# A Nanobody on the Helical Surface of an IdeR/DtxR-Type Repressor

## The Starting Pose

The target is an iron-dependent repressor of the IdeR/DtxR type, a family of proteins that switch genes off in response to iron. The binder is a nanobody of 114 residues. Structures and binding outcomes alike were computed here, never measured, so whether any of these designs really binds is unknown.

Target sequence: MDRVPASPAPRGKRREDYLRTIYELQRSRGSVRVKDVSGALGVSMPTALEELRELDREGLVKYRRGSVSLAEEAEQFAASLDRKRRILIEFLEKVLGADAEEAEQEACYLEHFLSDGLLERMERVVDFATECGDEFSELMDRVWSHSTGEGCAQRRPDGGRADARGSASRRSSS

Starting binder sequence: DVQLQESGGGLVQAGGSLRLSCAASGSISSLHAMGWWRQAPGKEREFVARITSRGEINLADSVKGRFTISIDSAENTLALQMNRLKPEDTAVYYCFAERFNAYWGQGTQVTVSS

Residues are numbered sequentially along each chain, not by an antibody scheme. The modelled site on the target is mostly helical and dense with charge: Arg27, Arg83 and Arg86 lie within reach of the binder, as do Glu90, Glu123 and Asp127. In the binder's CDR3, Glu98 paired with target Arg27 and Arg86, Arg99 paired with Glu90 and Asp127, and Phe100 lay against Arg86, Ile87, Glu90 and Glu123. His32 in CDR1 met Arg86 and Glu90. In CDR2, Arg50 lay on Ser28 and Arg54 paired with Glu93. The framework residues Trp37 and Phe47 covered the stretch around Gly30. This design was the first incumbent.

## CDR3 over Arg86 and Glu90

The binder was changed by Phe100Ala and Asn101Thr, both in CDR3. Phe100 had made the broad contact described above, and Asn101 had hydrogen-bonded to target Arg83. What followed for binding was a large predicted impairment, and the incumbent stayed. The model gave no dependable placement, so no new contacts can be read. A likely reason is that alanine is too small to replace the surface phenylalanine had covered, though the two substitutions were not separated.

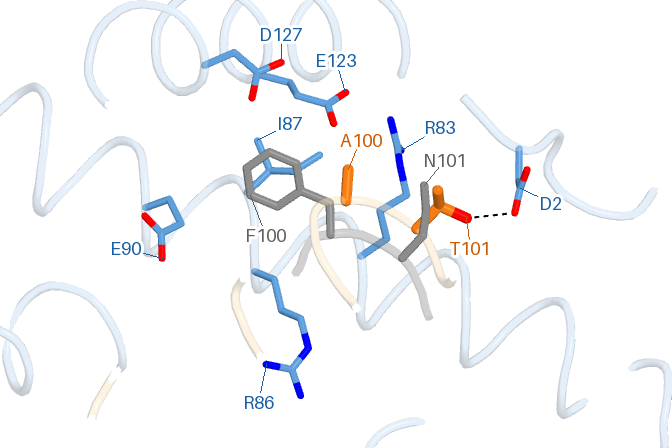
Phe100Ala and Asn101Thr in close-up, with the old side chains gray, the new ones orange and target residues, including Arg83, Arg86, Ile87 and Glu90, blue. Throughout, dashed lines are the polar contacts of just the one model drawn; some don't hold up in repeat predictions, and the text doesn't count them.

The next variant combined His32Tyr in CDR1 with Arg99Tyr and Phe100Asn in CDR3. His32 had hydrogen-bonded to target Arg86 and Glu90, Arg99 had held its salt bridges to Glu90 and Asp127 despite nearby Lys94, and Phe100 had kept its broad contact. Under this variant, interaction with the target was predicted to be strongly disfavoured, and the incumbent was retained. The pose was again unreliable. Tyrosine carries no positive charge to offer Glu90 and Asp127, which may have contributed, but three changes came at once.

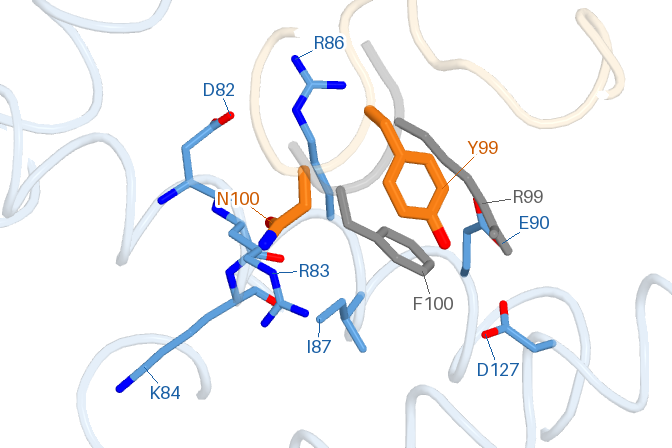
Phe100Asn and Arg99Tyr laid onto the earlier design's pose, with target residues including Arg83, Arg86, Glu90 and Asp127.

## CDR1 and the Flanks of CDR3

What was modelled next was His32Trp with Ala102Pro. His32 had bonded to and lain against Arg86, while Ala102, late in CDR3, had only grazed target Arg27. The pair appeared to leave predicted binding about unchanged, so the incumbent stayed. Trp32 rested on Arg86, Ile89 and Glu90 and kept a hydrogen bond to Glu90; Pro102 made only a glancing contact with Tyr23. Probably the larger aromatic surface offset the lost hydrogen bond to Arg86.

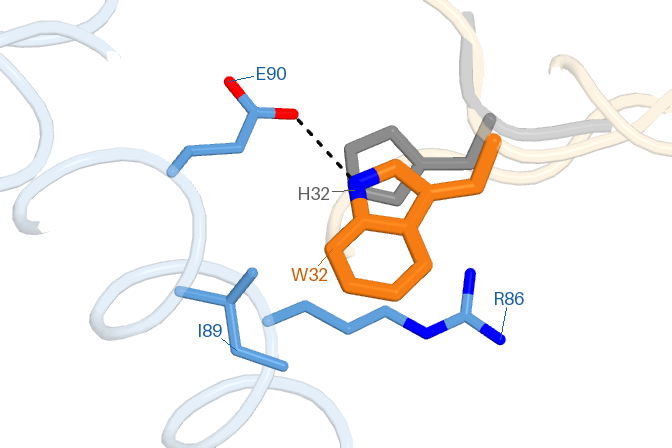
His32Trp in close-up, beside target Arg86, Ile89 and Glu90.

Phe96Gln and Phe100His, both in CDR3, were then tried on the same incumbent. Phe96 had made only slight contact with target Arg27, whereas Phe100 had its full set of neighbours. Bearing these substitutions, the binder was predicted to bind the target much less strongly, and it was set aside. No trustworthy contacts emerged. Histidine is aromatic but smaller and more polar than phenylalanine, which might have cost packing; the share owed to Phe96Gln is unknown.

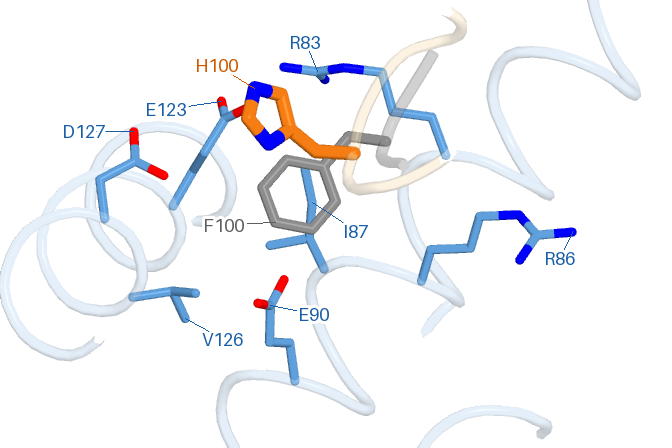
Phe100His in close-up, with target residues including Arg86, Ile87, Glu90 and Glu123.

The following variant carried Ser30Asp in CDR1 and Arg99Lys in CDR3. Ser30 had lightly touched target Glu90, and Arg99 had paired with Glu90 and Asp127. Given these substitutions, the variant was expected to fall far short of the incumbent, which was kept. The interface could not be placed with confidence. Lysine preserves the positive charge, so charge at position 99 alone does not explain the result; an aspartate near Glu90 would be expected to add repulsion.

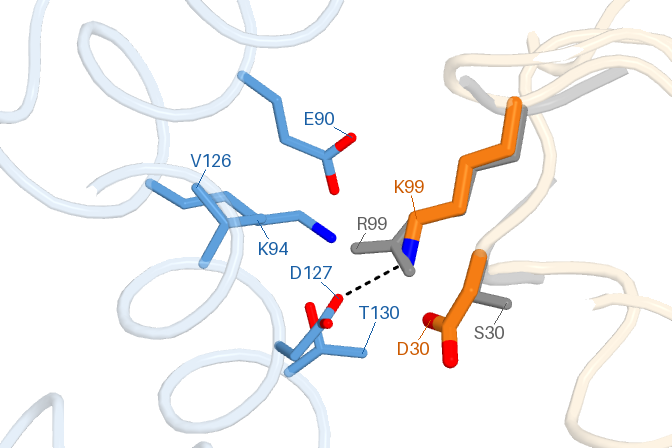
Arg99Lys and Ser30Asp in close-up, with target residues including Glu90, Lys94, Asp127 and Thr130.

Next, the incumbent was changed by Ser30Tyr and Ala102Ile, at two positions that had made only slight contacts, with target Glu90 and Arg27 respectively. What followed for binding was no clear net effect by prediction, and the incumbent stayed. Tyr30 now lay on Thr130 and Ile102 on Arg27, while Asn58 gained contact with Ser28. Against this, Trp37 lost its contact with Gly30 and Arg50 came near the like-charged Arg27. These gains and losses may roughly have cancelled.

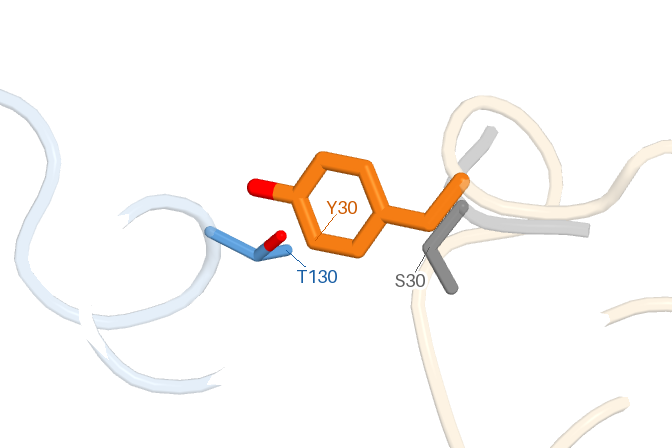
Ser30Tyr in close-up, beside target Thr130.

## CDR2 over Arg27 and Ser28

Asn58Trp in CDR2 was paired with Phe96Ile in CDR3. Asn58 had just brushed target Ser28, and Phe96 had done little more at Arg27. Under this variant, interaction with the target was predicted to be strongly disfavoured, and the incumbent was retained. The pose was not dependable. The earlier contacts were too slight to explain so large a loss; tryptophan's bulk is one possible cause.

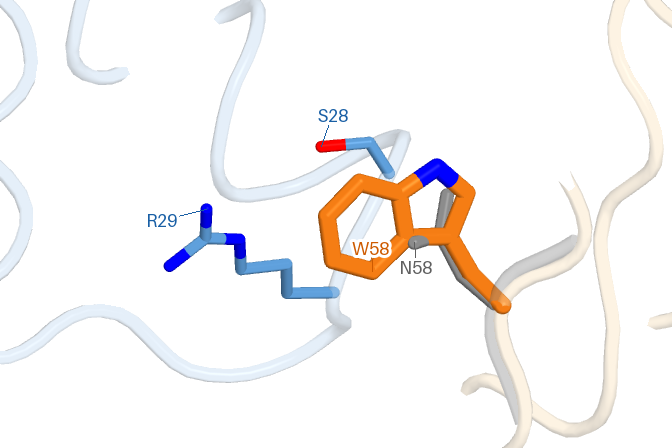
Asn58Trp laid onto the earlier design's pose, with target Ser28 and Arg29.

What was modelled next was His32Trp and Ala102Pro once more, now joined by Arg50Phe in CDR2. Arg50 had lain on target Ser28 with its charge close to that of Arg86; His32 and Ala102 were as described before. The combination appeared to enhance predicted binding, and it became the new incumbent. Phe50 lay on Arg27 and Ser28, Trp32 on Arg86 and Glu90, and Pro102 on Arg27, while Asn58 gained a hydrogen bond to the backbone of Ser28. Since the other two substitutions had made little difference without it, the gain points to Arg50Phe in their company, plausibly because it removed a positive charge from an arginine-rich patch.

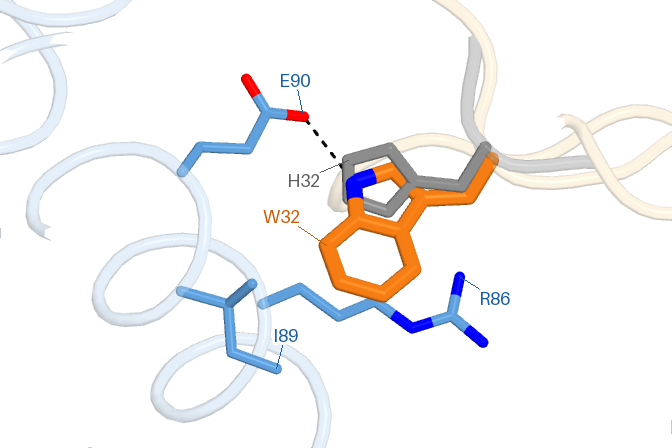
His32Trp in close-up, beside target Arg86, Ile89 and Glu90.

## CDR1 and CDR3 around Arg86

Trp32Phe, Arg99Gly and Pro102Met were then introduced together. Trp32 had rested on target Arg86 and Glu90, and Pro102 on Arg27. Arg99 had paired with Glu90 and Asp127, hydrogen-bonded to Thr130 and, through its own backbone, to Arg86. Bearing these substitutions, the binder was predicted to bind the target much less strongly, and the incumbent stayed. No reliable contacts were returned. Glycine has no side chain with which to make those salt bridges, a probable but not isolated cause.

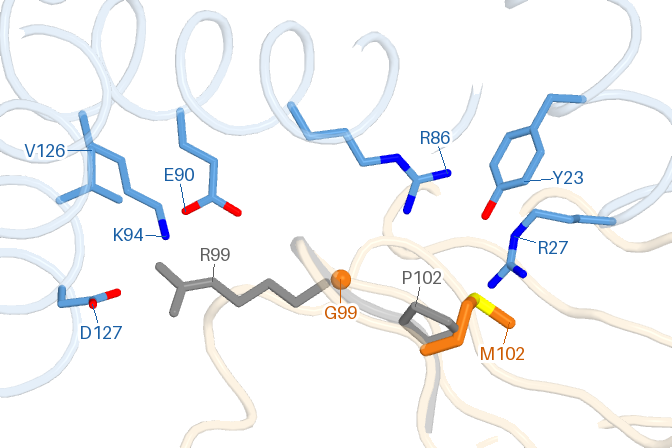
Arg99Gly and Pro102Met laid onto the earlier design's pose, with target residues including Arg27, Arg86, Glu90 and Asp127.

The next variant returned position 32 to histidine, by Trp32His, and added Asn101Ser in CDR3. Trp32 had lain on target Arg86 and Glu90, and Asn101 had hydrogen-bonded to Arg83. Given these substitutions, the variant was expected to surpass the incumbent, and it took its place. His32 regained a hydrogen bond to Arg86 and still lay against it; Ser101 only skimmed Arg83, and Glu98 no longer packed on Arg86. The polar contact of His32 may have helped, but the listed contacts show losses too and do not settle which substitution mattered.

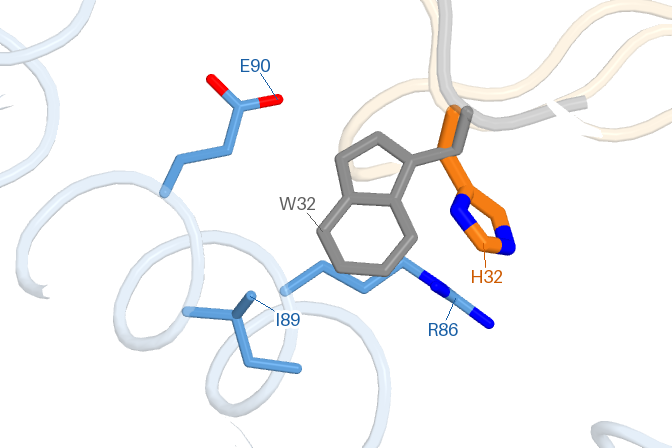
Trp32His in close-up, beside target Arg86, Ile89 and Glu90.

The binder was next changed by Phe96Gly and Glu98Tyr, both in CDR3. Phe96 had barely met target Arg27, while Glu98 had formed a salt bridge with it, although close to the like-charged Asp82. What followed for binding was a large predicted impairment, and the incumbent was kept. The model settled on no dependable pose. Tyrosine cannot supply the negative charge that had paired with Arg27, which probably mattered, though glycine at 96 may also have contributed.

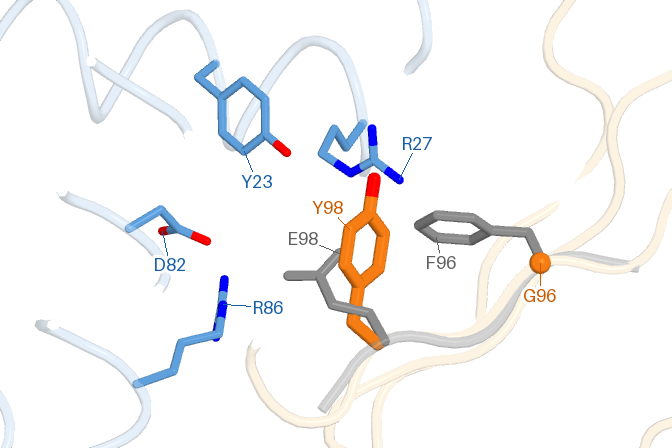
Glu98Tyr and Phe96Gly laid onto the earlier design's pose, with target Tyr23, Arg27, Asp82 and Arg86.

## CDR2 and CDR3 at the Acidic Residues

Arg54Lys in CDR2 was combined with Phe100Val in CDR3. Arg54 had paired with target Glu93 and Glu104, and Phe100 had lain across Arg86, Ile87, Glu90 and Glu123. Under this variant, interaction with the target was predicted to be strongly disfavoured, and the incumbent remained. Its contacts could not be read with confidence. Valine is smaller than phenylalanine and covers less surface, a likely factor; lysine kept the charge at 54, and its own effect is unresolved.

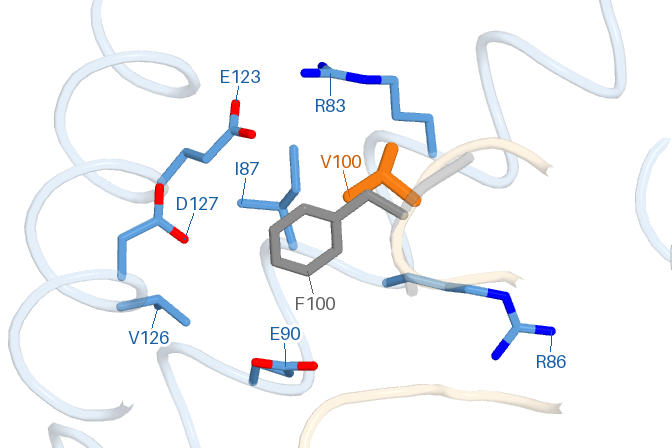
Phe100Val laid onto the earlier design's pose, with target residues including Arg86, Ile87, Glu90 and Glu123.

What was modelled next was Phe96Val with Phe100Arg. Phe96 had made its usual faint contact with target Arg27, and Phe100 its broad one. The pair appeared to enhance predicted binding, and it was carried forward as the new incumbent. Arg100 still packed on Arg86, Ile87 and Glu123, and added salt bridges to Glu90, Glu123 and Asp127. Arg99 lost its links to Asp127 and Thr130, and Val96 touched Arg27 as lightly as before. The likeliest reason is that a long, positively charged side chain suits this acidic cluster, although the substitutions were not tested apart.

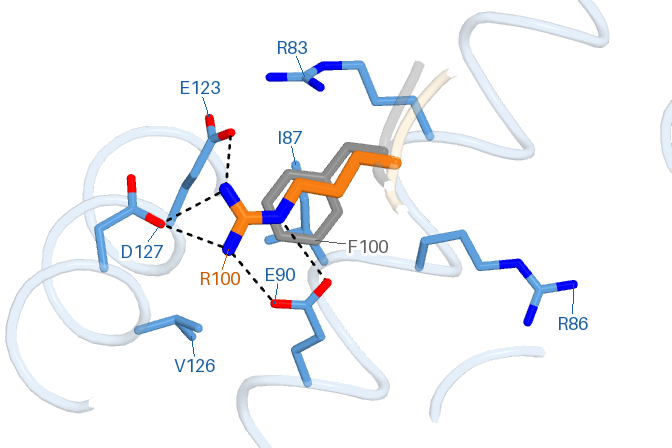
Phe100Arg in close-up, with target residues including Arg86, Glu90, Glu123 and Asp127.

## CDR1 and CDR2 beside Arg86 and Ser28

His32Tyr and Asn58Asp were placed on this incumbent. His32 had bonded to and packed on target Arg86, and Asn58 had hydrogen-bonded to the backbone of Ser28 while lying on Arg29. Bearing these substitutions, the binder was predicted to bind the target much less strongly, and the incumbent stayed. No firm pose was obtained. The earlier contacts do not explain the size of the loss, since an aspartate near Arg29 might have been expected to fit by charge.

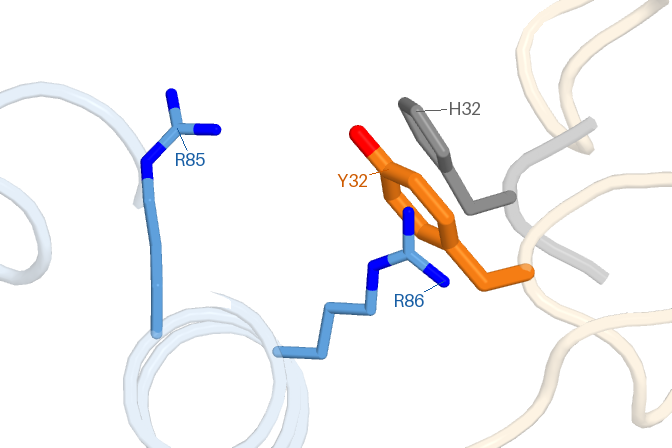
His32Tyr in close-up, beside target Arg85 and Arg86.

Another variant combined Phe50Arg in CDR2 with Arg100Leu in CDR3. Phe50 had packed on target Arg27 and Ser28, and Arg100 had paired with Glu90, Glu123 and Asp127. Given these substitutions, the variant was expected to fall far short of the incumbent, which was retained. Its interface was not confidently placed. Leucine cannot form salt bridges, and arginine at 50 restores a positive charge near Arg27 and Arg86; either or both may account for the loss.

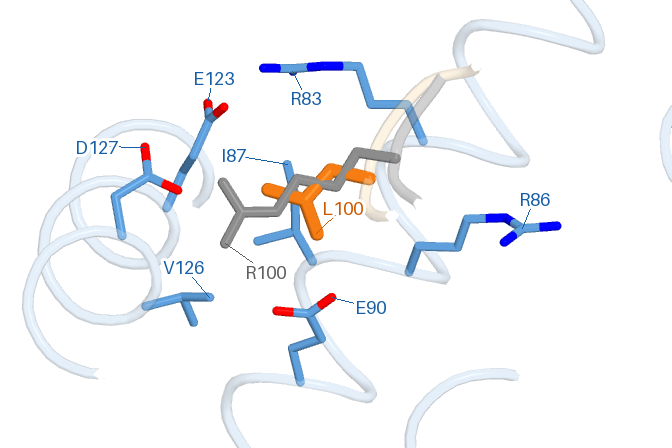
Arg100Leu in close-up, with target residues including Arg86, Glu90, Glu123 and Asp127.

## The Final Design

The overall best was therefore the variant that introduced Phe96Val and Phe100Arg. Relative to the start it carried Arg50Phe, Phe96Val, Phe100Arg, Asn101Ser and Ala102Pro, with position 32 back at histidine. It was predicted to bind far better than the starting design, in a confidently modelled pose.

Final binder sequence: DVQLQESGGGLVQAGGSLRLSCAASGSISSLHAMGWWRQAPGKEREFVAFITSRGEINLADSVKGRFTISIDSAENTLALQMNRLKPEDTAVYYCVAERRSPYWGQGTQVTVSS

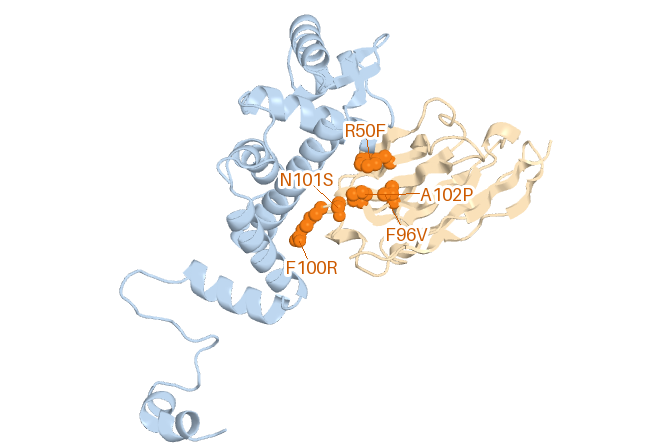
The whole final complex, with the target pale blue, the binder pale orange and the side chains that differ from the start shown as orange spheres.

## What This Target Wants from a Binder

The predictions favor a binder that answers the target's charges with opposite ones and covers the surface between them. Position 100 carries much of the interface. Arginine was favored there, facing Glu90, Glu123 and Asp127, and phenylalanine was workable; alanine, asparagine, histidine, valine and leucine all appeared in variants that fared far worse, always with other changes. Position 99 is best left as arginine, since tyrosine, lysine and glycine each featured in a heavy loss. Glu98, opposite Arg27, and Arg54, opposite Glu104, are also worth keeping, though each was tested only once and in company.

At position 50, beside Arg27 and Ser28, an uncharged aromatic is favored over arginine. At position 32, against Arg86, histidine is the safest choice and tryptophan is tolerable, while tyrosine and phenylalanine occurred only in failing combinations. Asn58 seems best retained for its link to the backbone of Ser28, and Trp37 and Phe47, never varied, continue to cover the region around Gly30. Proline at 102 and serine at 101 are compatible with the best design, but neither has been shown to help by itself.

What the predictions advise against is shrinking the side chain at 100, removing the charges at 98 or 99, or setting positive charge against the arginines near position 50. Because most substitutions were made together, these remain lessons about combinations, to be tested singly before they are trusted.